Mutating an antibody against an RNA-binding S4 domain

The target is an RNA-binding S4 domain-containing protein from Actinomycetota: MGGGGDRAGCVIVAAVQEIPIRGHMIRLGQLLQHAGLADSGGAAKQLLLDGAVTVNGEPEARRGRQLHPGDVVTVEGASVRLT

The starting antibody Fv, numbered sequentially along each chain, is: VH: EVQLQESGPSLVKPSQTLSLTCSVTGDSITIVAWSWIRKFPGNKLEYMGYINIFGRTFYHPSLKSRISITRDTSKNQYYLQLNSVTTEDTATYYCARGVLVYWGQGTSVTVSS VL: DIVLTQSPATLSVTPGDSVSLSCRASQSVENELHWYQQKSHESPRLLIKYASTSLSGIPSRFSGSGSGTDFTLSINSVETEDFGMYFCQQSFETPLTFGGGTKLEIK

A model of the two together, with the target as the first chain:
């Protein structure tokens, strides 16, 4: 991930990581913390406000967005698919 | 079902490195974040840090200079190293899955000369 | 760091009593407040996440309420299996922090 020098934050898109969920739904903010893509609810809120997150290719700003199996969440170029 | 088991020494001398292993069964360790938490004498809990689904780590700021969390996906294990321990690091150490839904049994570590 | 203050430190009750355990945050954590139970010789168990959402399998006598800085765990008609330690934990701001705990014990 990323090269040397000052290229911090540059992300090369890799294969989509699959994450199974228990039950039929997880909220977006919860998923971000569950996967460790945000280290707190405040960090998740800021990522969403900054426009860094899409759900199924569409920008999403709500931590409460409900996600179901088959949904794809992309954070700064890294993607996860719920199963 | 998901099971977590901590292992490592129960006694470590001051200035040494504490090394613990969390062995995970039931799920691959690549599908969720994995955490280390400790409980001090007197029931104080401290969230130490985690390793995420991509192998990136996040640490409690007070521990950042001495903590390392790593994983071995082929063994389905992740690890805690805490350098330069003192008696203040005496605690029960837990591994935990995700947003702390599943916790291991805990392992008691005493730091004493 | 966000400090979570739990009160009372110890709560002595008779089975069948209804009780409320308090958790106060030093600044708003919105709804990012979670409750754990730890019985003697066991690992912590998550009871309530995000202030008021019960985990599957948690008895209905447990409920959580509150937002911002003031949170309550209620146990309606305490049973003998409920005695032990209760901790709150916030996930809104790093470092993630726990309260000091409330011990629920038999009178």
């Amino acid at each position: 991930m990323g090269g040397g020098g000052d290229r911090a934050g540059c992300v090369i898109v890799a294969a989509v990581q699959e994450i199974p969920i228990r039950g039929h739904m997880i909220r977006l903010g919860q998923l971000l913390q569950h996967a460790g893509l945000a280290d707190s609810g405040g960090a998740a809120k800021q990522l969403l406000l900054d426009g860094a997150v899409t759900v199924n290719g569409e920008p999403e700003a709500r931590r409460g967005r409900q996600l179901h199996p088959g949904d794809v969440v992309t954070v700064e170029g890294a993607s996860v698919r719920l199963t | 079902e998901v099971q977590l088991q901590e292992s490592g020494p129960s006694l470590v001398k001051p200035s040494q490195t504490l090394s613990l292993t969390c062995s995970v069964t039931g799920d691959s360790i690549t599908i969720v974040a994995w955490s280390w938490i400790r409980k001090f004498p007197g029931n104080k809990l401290e969230y130490m840090g985690y390793i995420n689904i991509f192998g990136r780590t996040f640490y409690h700021p007070s521990l950042k200079s001495r903590i390392s969390i790593t994983r071995d996906t082929s063994k389905n294990q992740y690890y805690l190293q805490l350098n330069s321990v003192t008696t203040e690091d005496t605690a029960t150490y837990y591994c935990a899955r995700g947003v702390l839904v599943y916790w291991g049994q805990g392992t008691s570590v005493t730091v004493s000369s | 760091d966000i400090v979570l203050t739990q009160s009372p430190a110890t709560l002595s009750v008779t089975p069948g009593d209804s009780v409320s355990l308090s958790c106060r945050a030093s600044q708003s954590v919105e709804n990012e407040l979670h409750w754990y139970q730890q019985k003697s010789h066991e690992s912590p168990r998550l009871l309530i996440k995000y202030a008021s959402t019960s985990l599957s399998g948690i008895p209905s006598r447990f409920s959580g309420s509150g937002s911002g800085t003031d949170f309550t765990l209620s146990i309606n008609s305490v049973e003998t299996e409920d005695f032990g330690m209760y901790f709150c934990q916030q996930s809104f701001e790093t470092p993630l922090t726990f309260g000091g705990g409330t011990k629920l014990e038999i009178k």

Every structure here, and every gain, loss or tie in binding, is a computed estimate rather than a measurement.

Is light E32P/S91L expected to raise or lower affinity? Light E32, in CDR-L1, hydrogen bonds to target Q33 and forms a salt bridge with target R63. Light S91, in CDR-L3, shares a backbone hydrogen bond with target G41.

Result: Predicted affinity falls sharply, so the starting design remains the running best. L91 keeps the backbone bond, but P32 only grazes target G41 and R63. Losing the charge pair is a plausible cause, although proline or the bulkier leucine could also strain the loops.

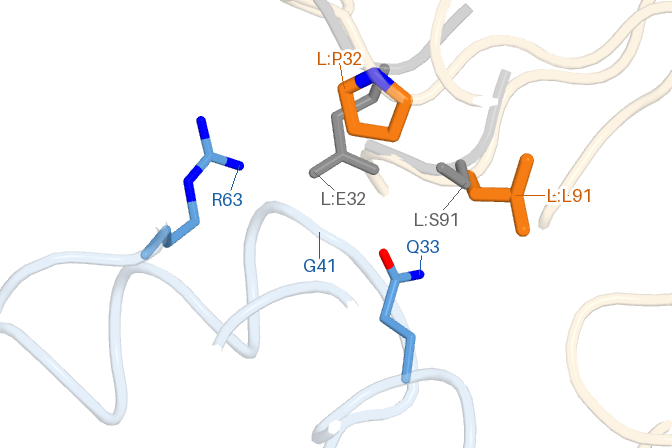
Light E32P/S91L near target Q33, G41 and R63, with old side chains in gray, new ones in orange and target residues in blue. Here and below, any dashes link polar atoms that lie close in one sampled model; the text follows the consensus of the predictions, so the two can differ.

Following heavy V99N with light E32L, how does predicted binding compare with the running best? Heavy V99, in CDR-H3, rests against the target's helical residues Q33 and H34, while light E32 engages target Q33 and R63.

Result: It is predicted to bind much worse. The complex cannot be modelled reliably, so there are no new contacts to read. Leucine cannot form a salt bridge, but this pair alone cannot assign blame.

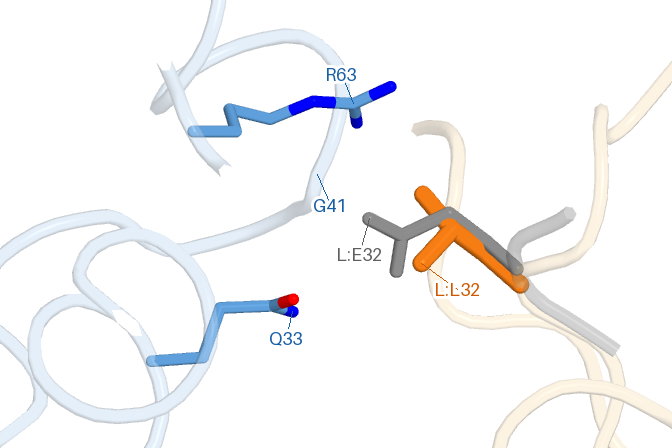
Light E32L near target Q33, G41 and R63.

Does heavy F54M gain or lose predicted affinity? Heavy F54, in CDR-H2, lies against target Q17, L37 and A78.

Result: Neither, and the running best stands. M54 retains only the A78 contact, while neighboring heavy I53 picks up target L37. One salt bridge appears elsewhere and another disappears. A flexible hydrophobic side chain seems adequate here.

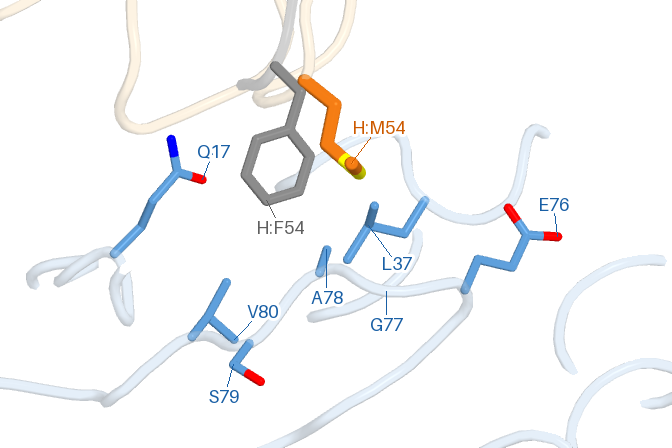
Heavy F54M with target residues including Q17, L37 and A78.

Is heavy F54S with light L96S predicted to improve on the running best? Heavy F54 covers target Q17, L37 and A78, and light L96, in CDR-L3, just brushes target D39 and S40.

Result: No, it is a large step backward, with no dependable model of the complex. Both mutations replace a large hydrophobic side chain with a small polar one. That may uncover the target's L37 patch or loosen the antibody's own packing.

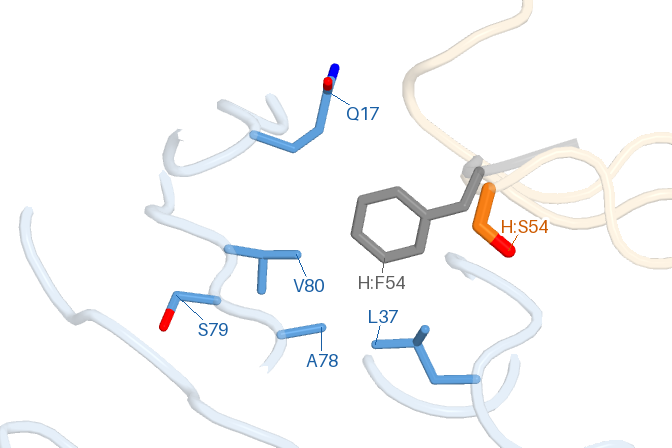
Heavy F54S, laid onto the earlier design's pose, near target Q17, L37, A78 and V80.

Does light T53E reduce predicted binding? Light T53, in CDR-L2, has no consistent contact with the target.

Result: No, it increases predicted binding, and this variant becomes the running best. E53 hydrogen bonds to target Q30. The longer side chain probably reaches a partner that threonine could not, and its negative charge should suit nearby target R27.

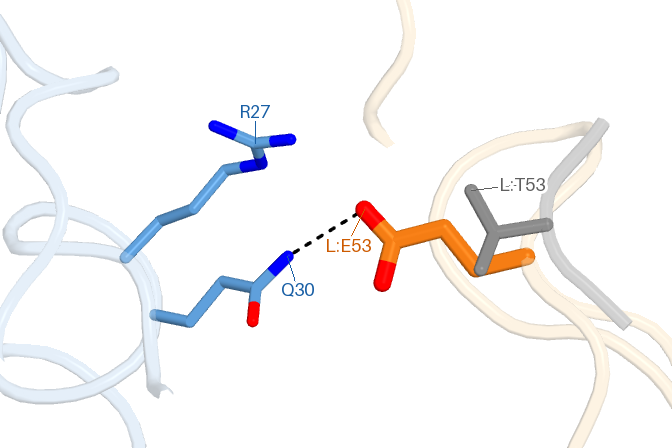
Light T53E near target R27 and Q30.

Following light Y50L/T94R, how does the binder compare with the running best? Light Y50, in CDR-L2, leans on target Q30 and hydrogen bonds to Q33. Light T94, in CDR-L3, sits against target D39.

Result: It is predicted to bind far worse, and its placement on the target is uncertain. Arginine might look a natural partner for D39, but it may be too large for this spot. Losing the tyrosine ring could equally be responsible.

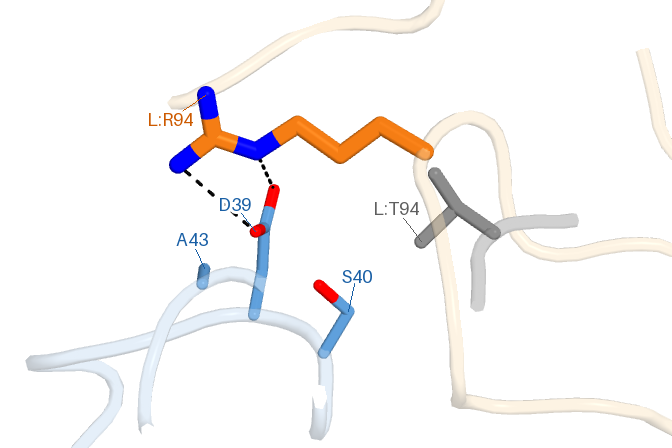
Light T94R near target D39, S40 and A43.

Is heavy F58Y expected to enhance or reduce affinity? Heavy F58, in CDR-H2, contacts D39 in a target loop.

Result: It is expected to do neither, and is not kept. Y58 meets D39 just as phenylalanine does. The added hydroxyl finds no bonding partner on the target, which may explain the tie.

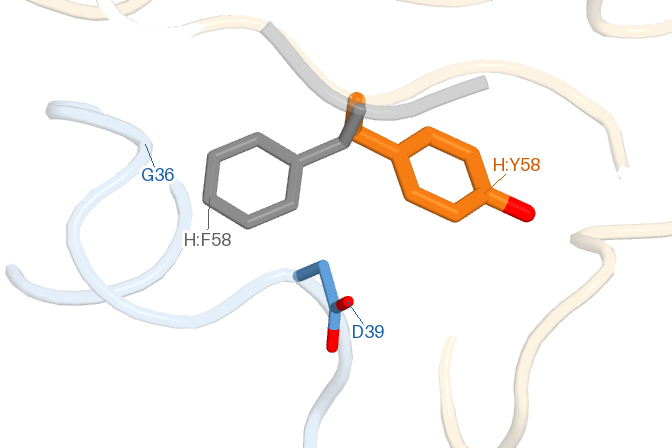
Heavy F58Y near target G36 and D39.

Would heavy F58N with light E32Y be an improvement? Heavy F58 lies against target D39. In the running best, light E32 touches target G41 as well as bonding to Q33 and R63.

Result: No, predicted binding is much weaker. N58 gains a hydrogen bond to D39, and Y32 contacts Q33, G41 and R63, hydrogen bonding to the last. The salt bridge is gone, however. Neutral contacts may be a poor substitute for it, though losing the heavy F58 ring could also matter.

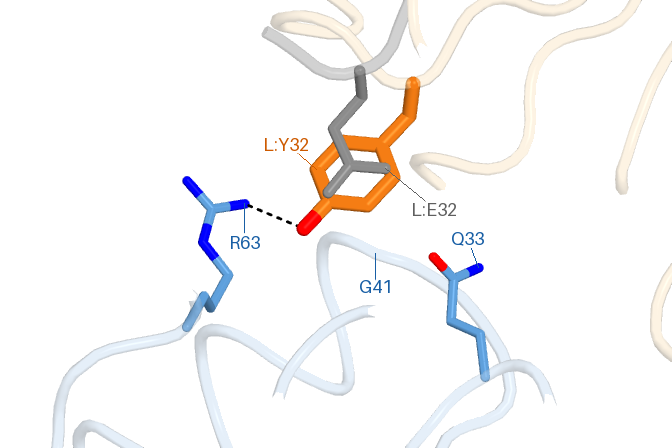
Light E32Y near target Q33, G41 and R63.

Does heavy F54M reduce predicted binding now that light E53 is present? Heavy F54 still touches target Q17, L37 and A78.

Result: No, predicted binding holds, and F54 stays. Of those three contacts, methionine again keeps only A78. The repeated tie suggests that an aromatic ring is optional here.

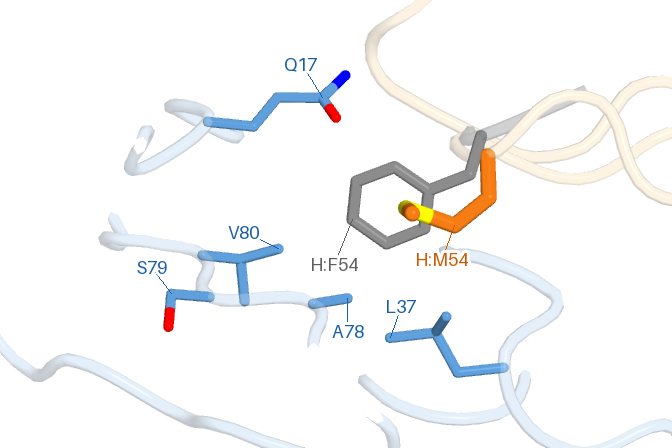
Heavy F54M with target residues including Q17, L37, A78 and V80.

Does light F92E gain or lose predicted affinity? Light F92, in CDR-L3, rests on target G41 and G42, and its backbone hydrogen bonds to S40 and G42.

Result: Affinity is predicted to stay about level, so the mutation is dropped. E92 keeps both backbone bonds and adds a salt bridge to target R63 and a further bond to the G42 backbone. These gains may be offset by losing the ring's packing and the bond from light Y50 to target Q33.

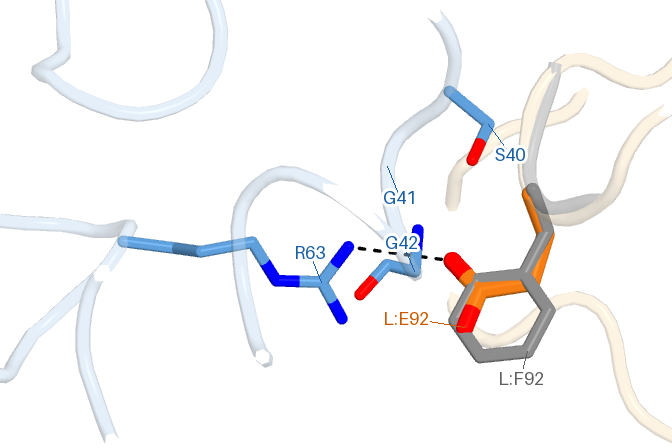
Light F92E near target S40, G41, G42 and R63.

Following light E32D, how does predicted binding compare with the running best? Light E32 contacts target Q33 and G41 and pairs its charge with R63.

Result: It is comparable, and E32 stays. The shorter aspartate gives up the Q33 and G41 contacts, and light Y50 also loses its bond to Q33, but the salt bridge survives. Charge therefore seems to be this position's main contribution.

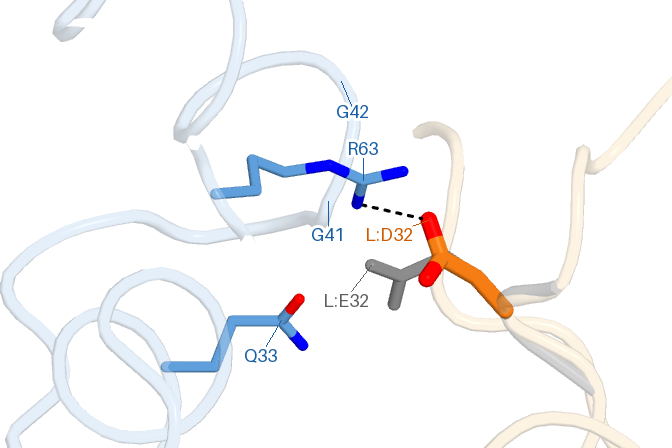
Light E32D near target Q33, G41, G42 and R63.

Is light E32L on its own expected to enhance or reduce affinity? It replaces the same glutamate, the partner of target Q33, G41 and R63.

Result: It is expected to reduce affinity greatly. L32 touches only G41, and light Y50 and F92 each lose a contact. Since aspartate is tolerated without the Q33 bonds, the missing salt bridge is the likeliest cause. This mutation could also be enough to explain the earlier loss alongside heavy V99N.

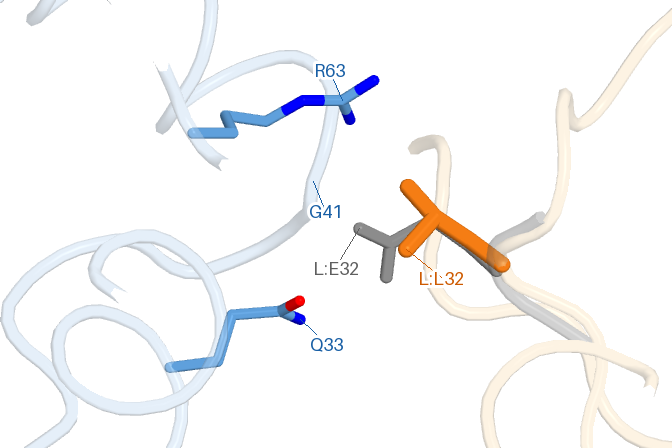
Light E32L near target Q33, G41 and R63.

Is light F92Y predicted to improve on the running best? Light F92 lays its ring over target G41 and G42 and bonds through its backbone to S40 and G42.

Result: No, the two are roughly equal, and F92 stays. Tyrosine reproduces all these contacts. Glycines have no side chains, so either flat ring can presumably settle close to the target backbone.

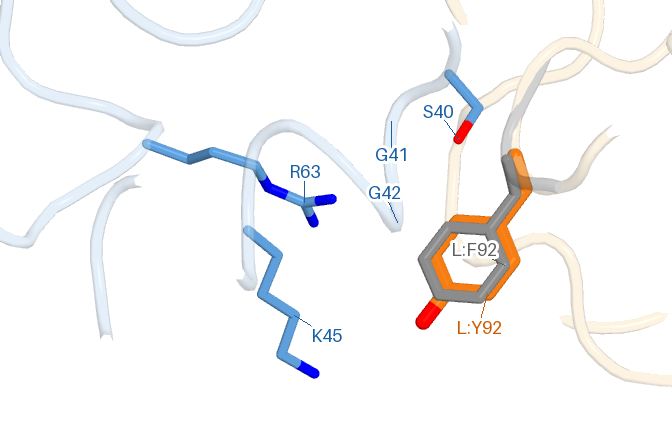
Light F92Y with target residues including S40, G41 and G42.

Does heavy A33K with light E93S reduce predicted binding? Heavy A33, in CDR-H1, shares a backbone hydrogen bond with target H34. Light E93, in CDR-L3, makes only glancing contact with target S40.

Result: No, predicted binding increases, and both mutations join the running best. K33 keeps the H34 bond, lies along target Q33 and G36, and hydrogen bonds to the Q33 backbone. S93 remains marginal, and light Y50 loses its bond to Q33. The lysine's reach is a likely reason, but removing an acid near target D39 could also help, and neither mutation is tested alone.

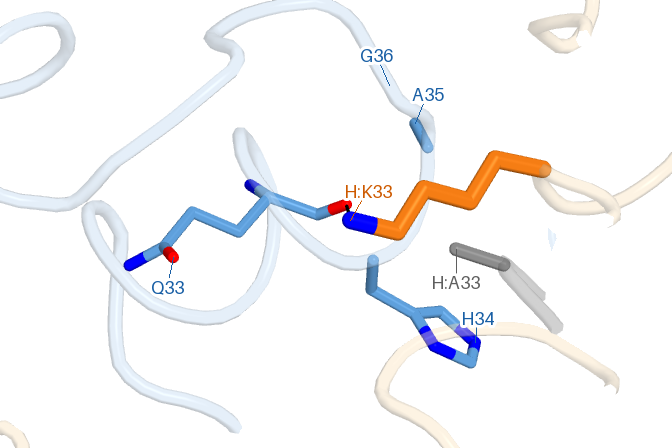
Heavy A33K near target Q33, H34, A35 and G36.

Does heavy V32A/V99N gain or lose predicted affinity? Heavy V32, in CDR-H1, touches target H34, and heavy V99 touches both Q33 and H34.

Result: It gains predicted affinity and becomes the running best. A32 still meets H34, while N99 keeps valine's contacts and adds hydrogen bonds to the backbone of target Q30 and H34. The amide probably satisfies polar groups that valine cannot, and alanine may make room, though their shares are unknown. V99N, seen earlier in a losing pair, can thus be part of a winning one.

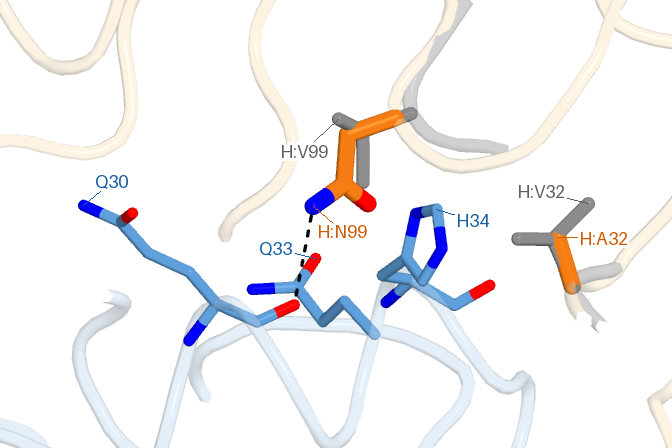
Heavy V32A/V99N near target Q30, Q33 and H34.

Following heavy A32G/R97D, how does the binder compare with the running best? Heavy A32 sits against target H34, which heavy R97, in CDR-H3, only skims.

Result: It is predicted to bind much worse. G32 hardly reaches H34, and D97 makes no lasting target contact. Heavy N99 loses its Q30 backbone bond and its Q33 packing, and heavy I53 leaves target L37. Glycine's flexibility or the charge reversal may unsettle the loops, so even residues with little contact could matter for shape.

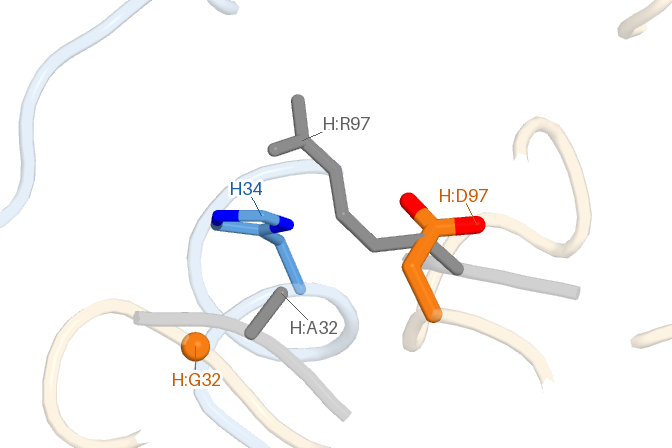
Heavy A32G/R97D near target H34.

Is light E32F/F92A expected to enhance or reduce affinity? Light E32 engages target Q33, G41 and R63, while light F92 covers G41 and G42 and makes backbone bonds to S40 and G42.

Result: A large reduction is expected. F32 touches G41 and R63 without a salt bridge or hydrogen bond, and A92 keeps only its backbone bonds. The loss fits every other variant lacking an acid at light 32, though removing the F92 ring may add to it.

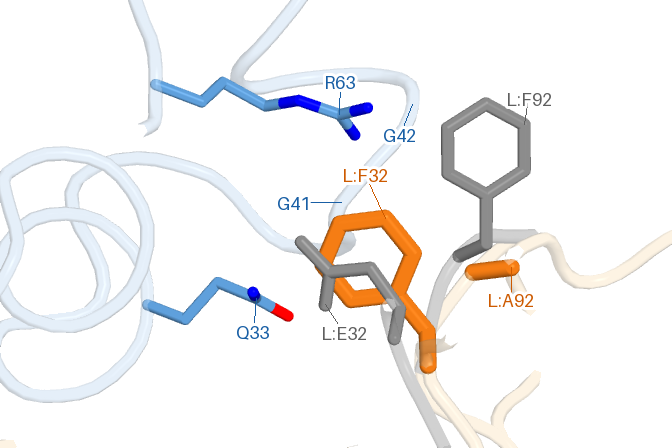
Light E32F/F92A near target Q33, G41, G42 and R63.

Is light L55E predicted to improve on the running best? Light L55, in CDR-L2, makes no regular contact with the target.

Result: No, it is about equal and is not kept. E55 forms a salt bridge with target R22, in a loop. That pairing may be too exposed to water to add much, but the contacts alone do not explain the tie.

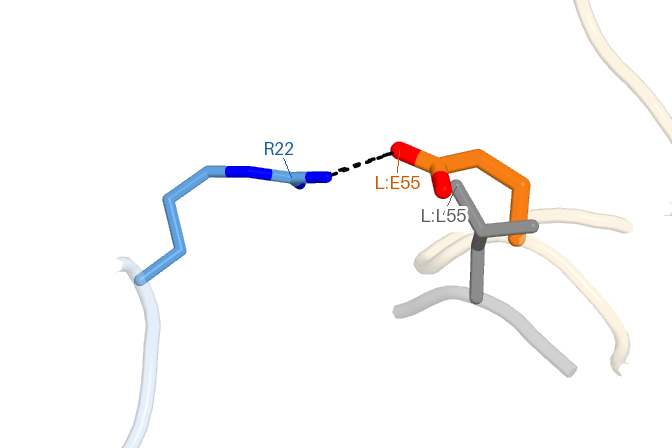
Light L55E near target R22.

The best design overall carries heavy V32A/A33K/V99N and light T53E/E93S. It is predicted to bind far better than the starting design, with a confidently modelled interface. Its sequence is: VH: EVQLQESGPSLVKPSQTLSLTCSVTGDSITIAKWSWIRKFPGNKLEYMGYINIFGRTFYHPSLKSRISITRDTSKNQYYLQLNSVTTEDTATYYCARGNLVYWGQGTSVTVSS VL: DIVLTQSPATLSVTPGDSVSLSCRASQSVENELHWYQQKSHESPRLLIKYASESLSGIPSRFSGSGSGTDFTLSINSVETEDFGMYFCQQSFSTPLTFGGGTKLEIK

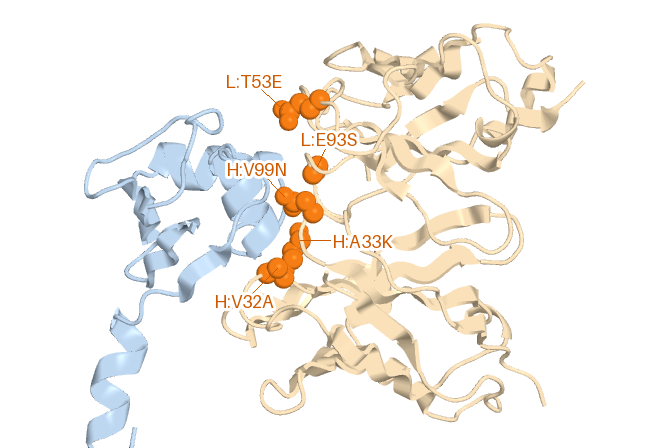
The final complex, with the target in pale blue, the binder in pale orange and side chains that differ from the start as orange spheres.

For this target, the predictions most clearly favor an acid at light 32, either glutamate or aspartate, facing target R63. Light E30 also pairs with target R63 and K45, though it is never varied. Glutamate is favored at light 53, where the final model shows it bonding to target Q30 and forming a salt bridge with R27.

Along the target helix bearing Q30, Q33 and H34, the predictions favor side chains that can bond to the backbone: lysine at heavy 33 and asparagine at heavy 99, with a small alanine at heavy 32. Each of these arrives as half of a pair. Heavy I53 and F54 cover the patch around target I19, L37 and A78, and methionine can stand in at heavy 54. Either phenylalanine or tyrosine suits heavy 58, against target D39, and light 92, whose backbone holds target S40 and G42 and which also accepts glutamate.

Above all, the predictions argue against an uncharged residue at light 32. They also disfavor heavy F54S with light L96S, light Y50L/T94R and heavy A32G/R97D, without singling out either member of each pair. An extra salt bridge, as at light 55 or 92, does not by itself guarantee better predicted binding.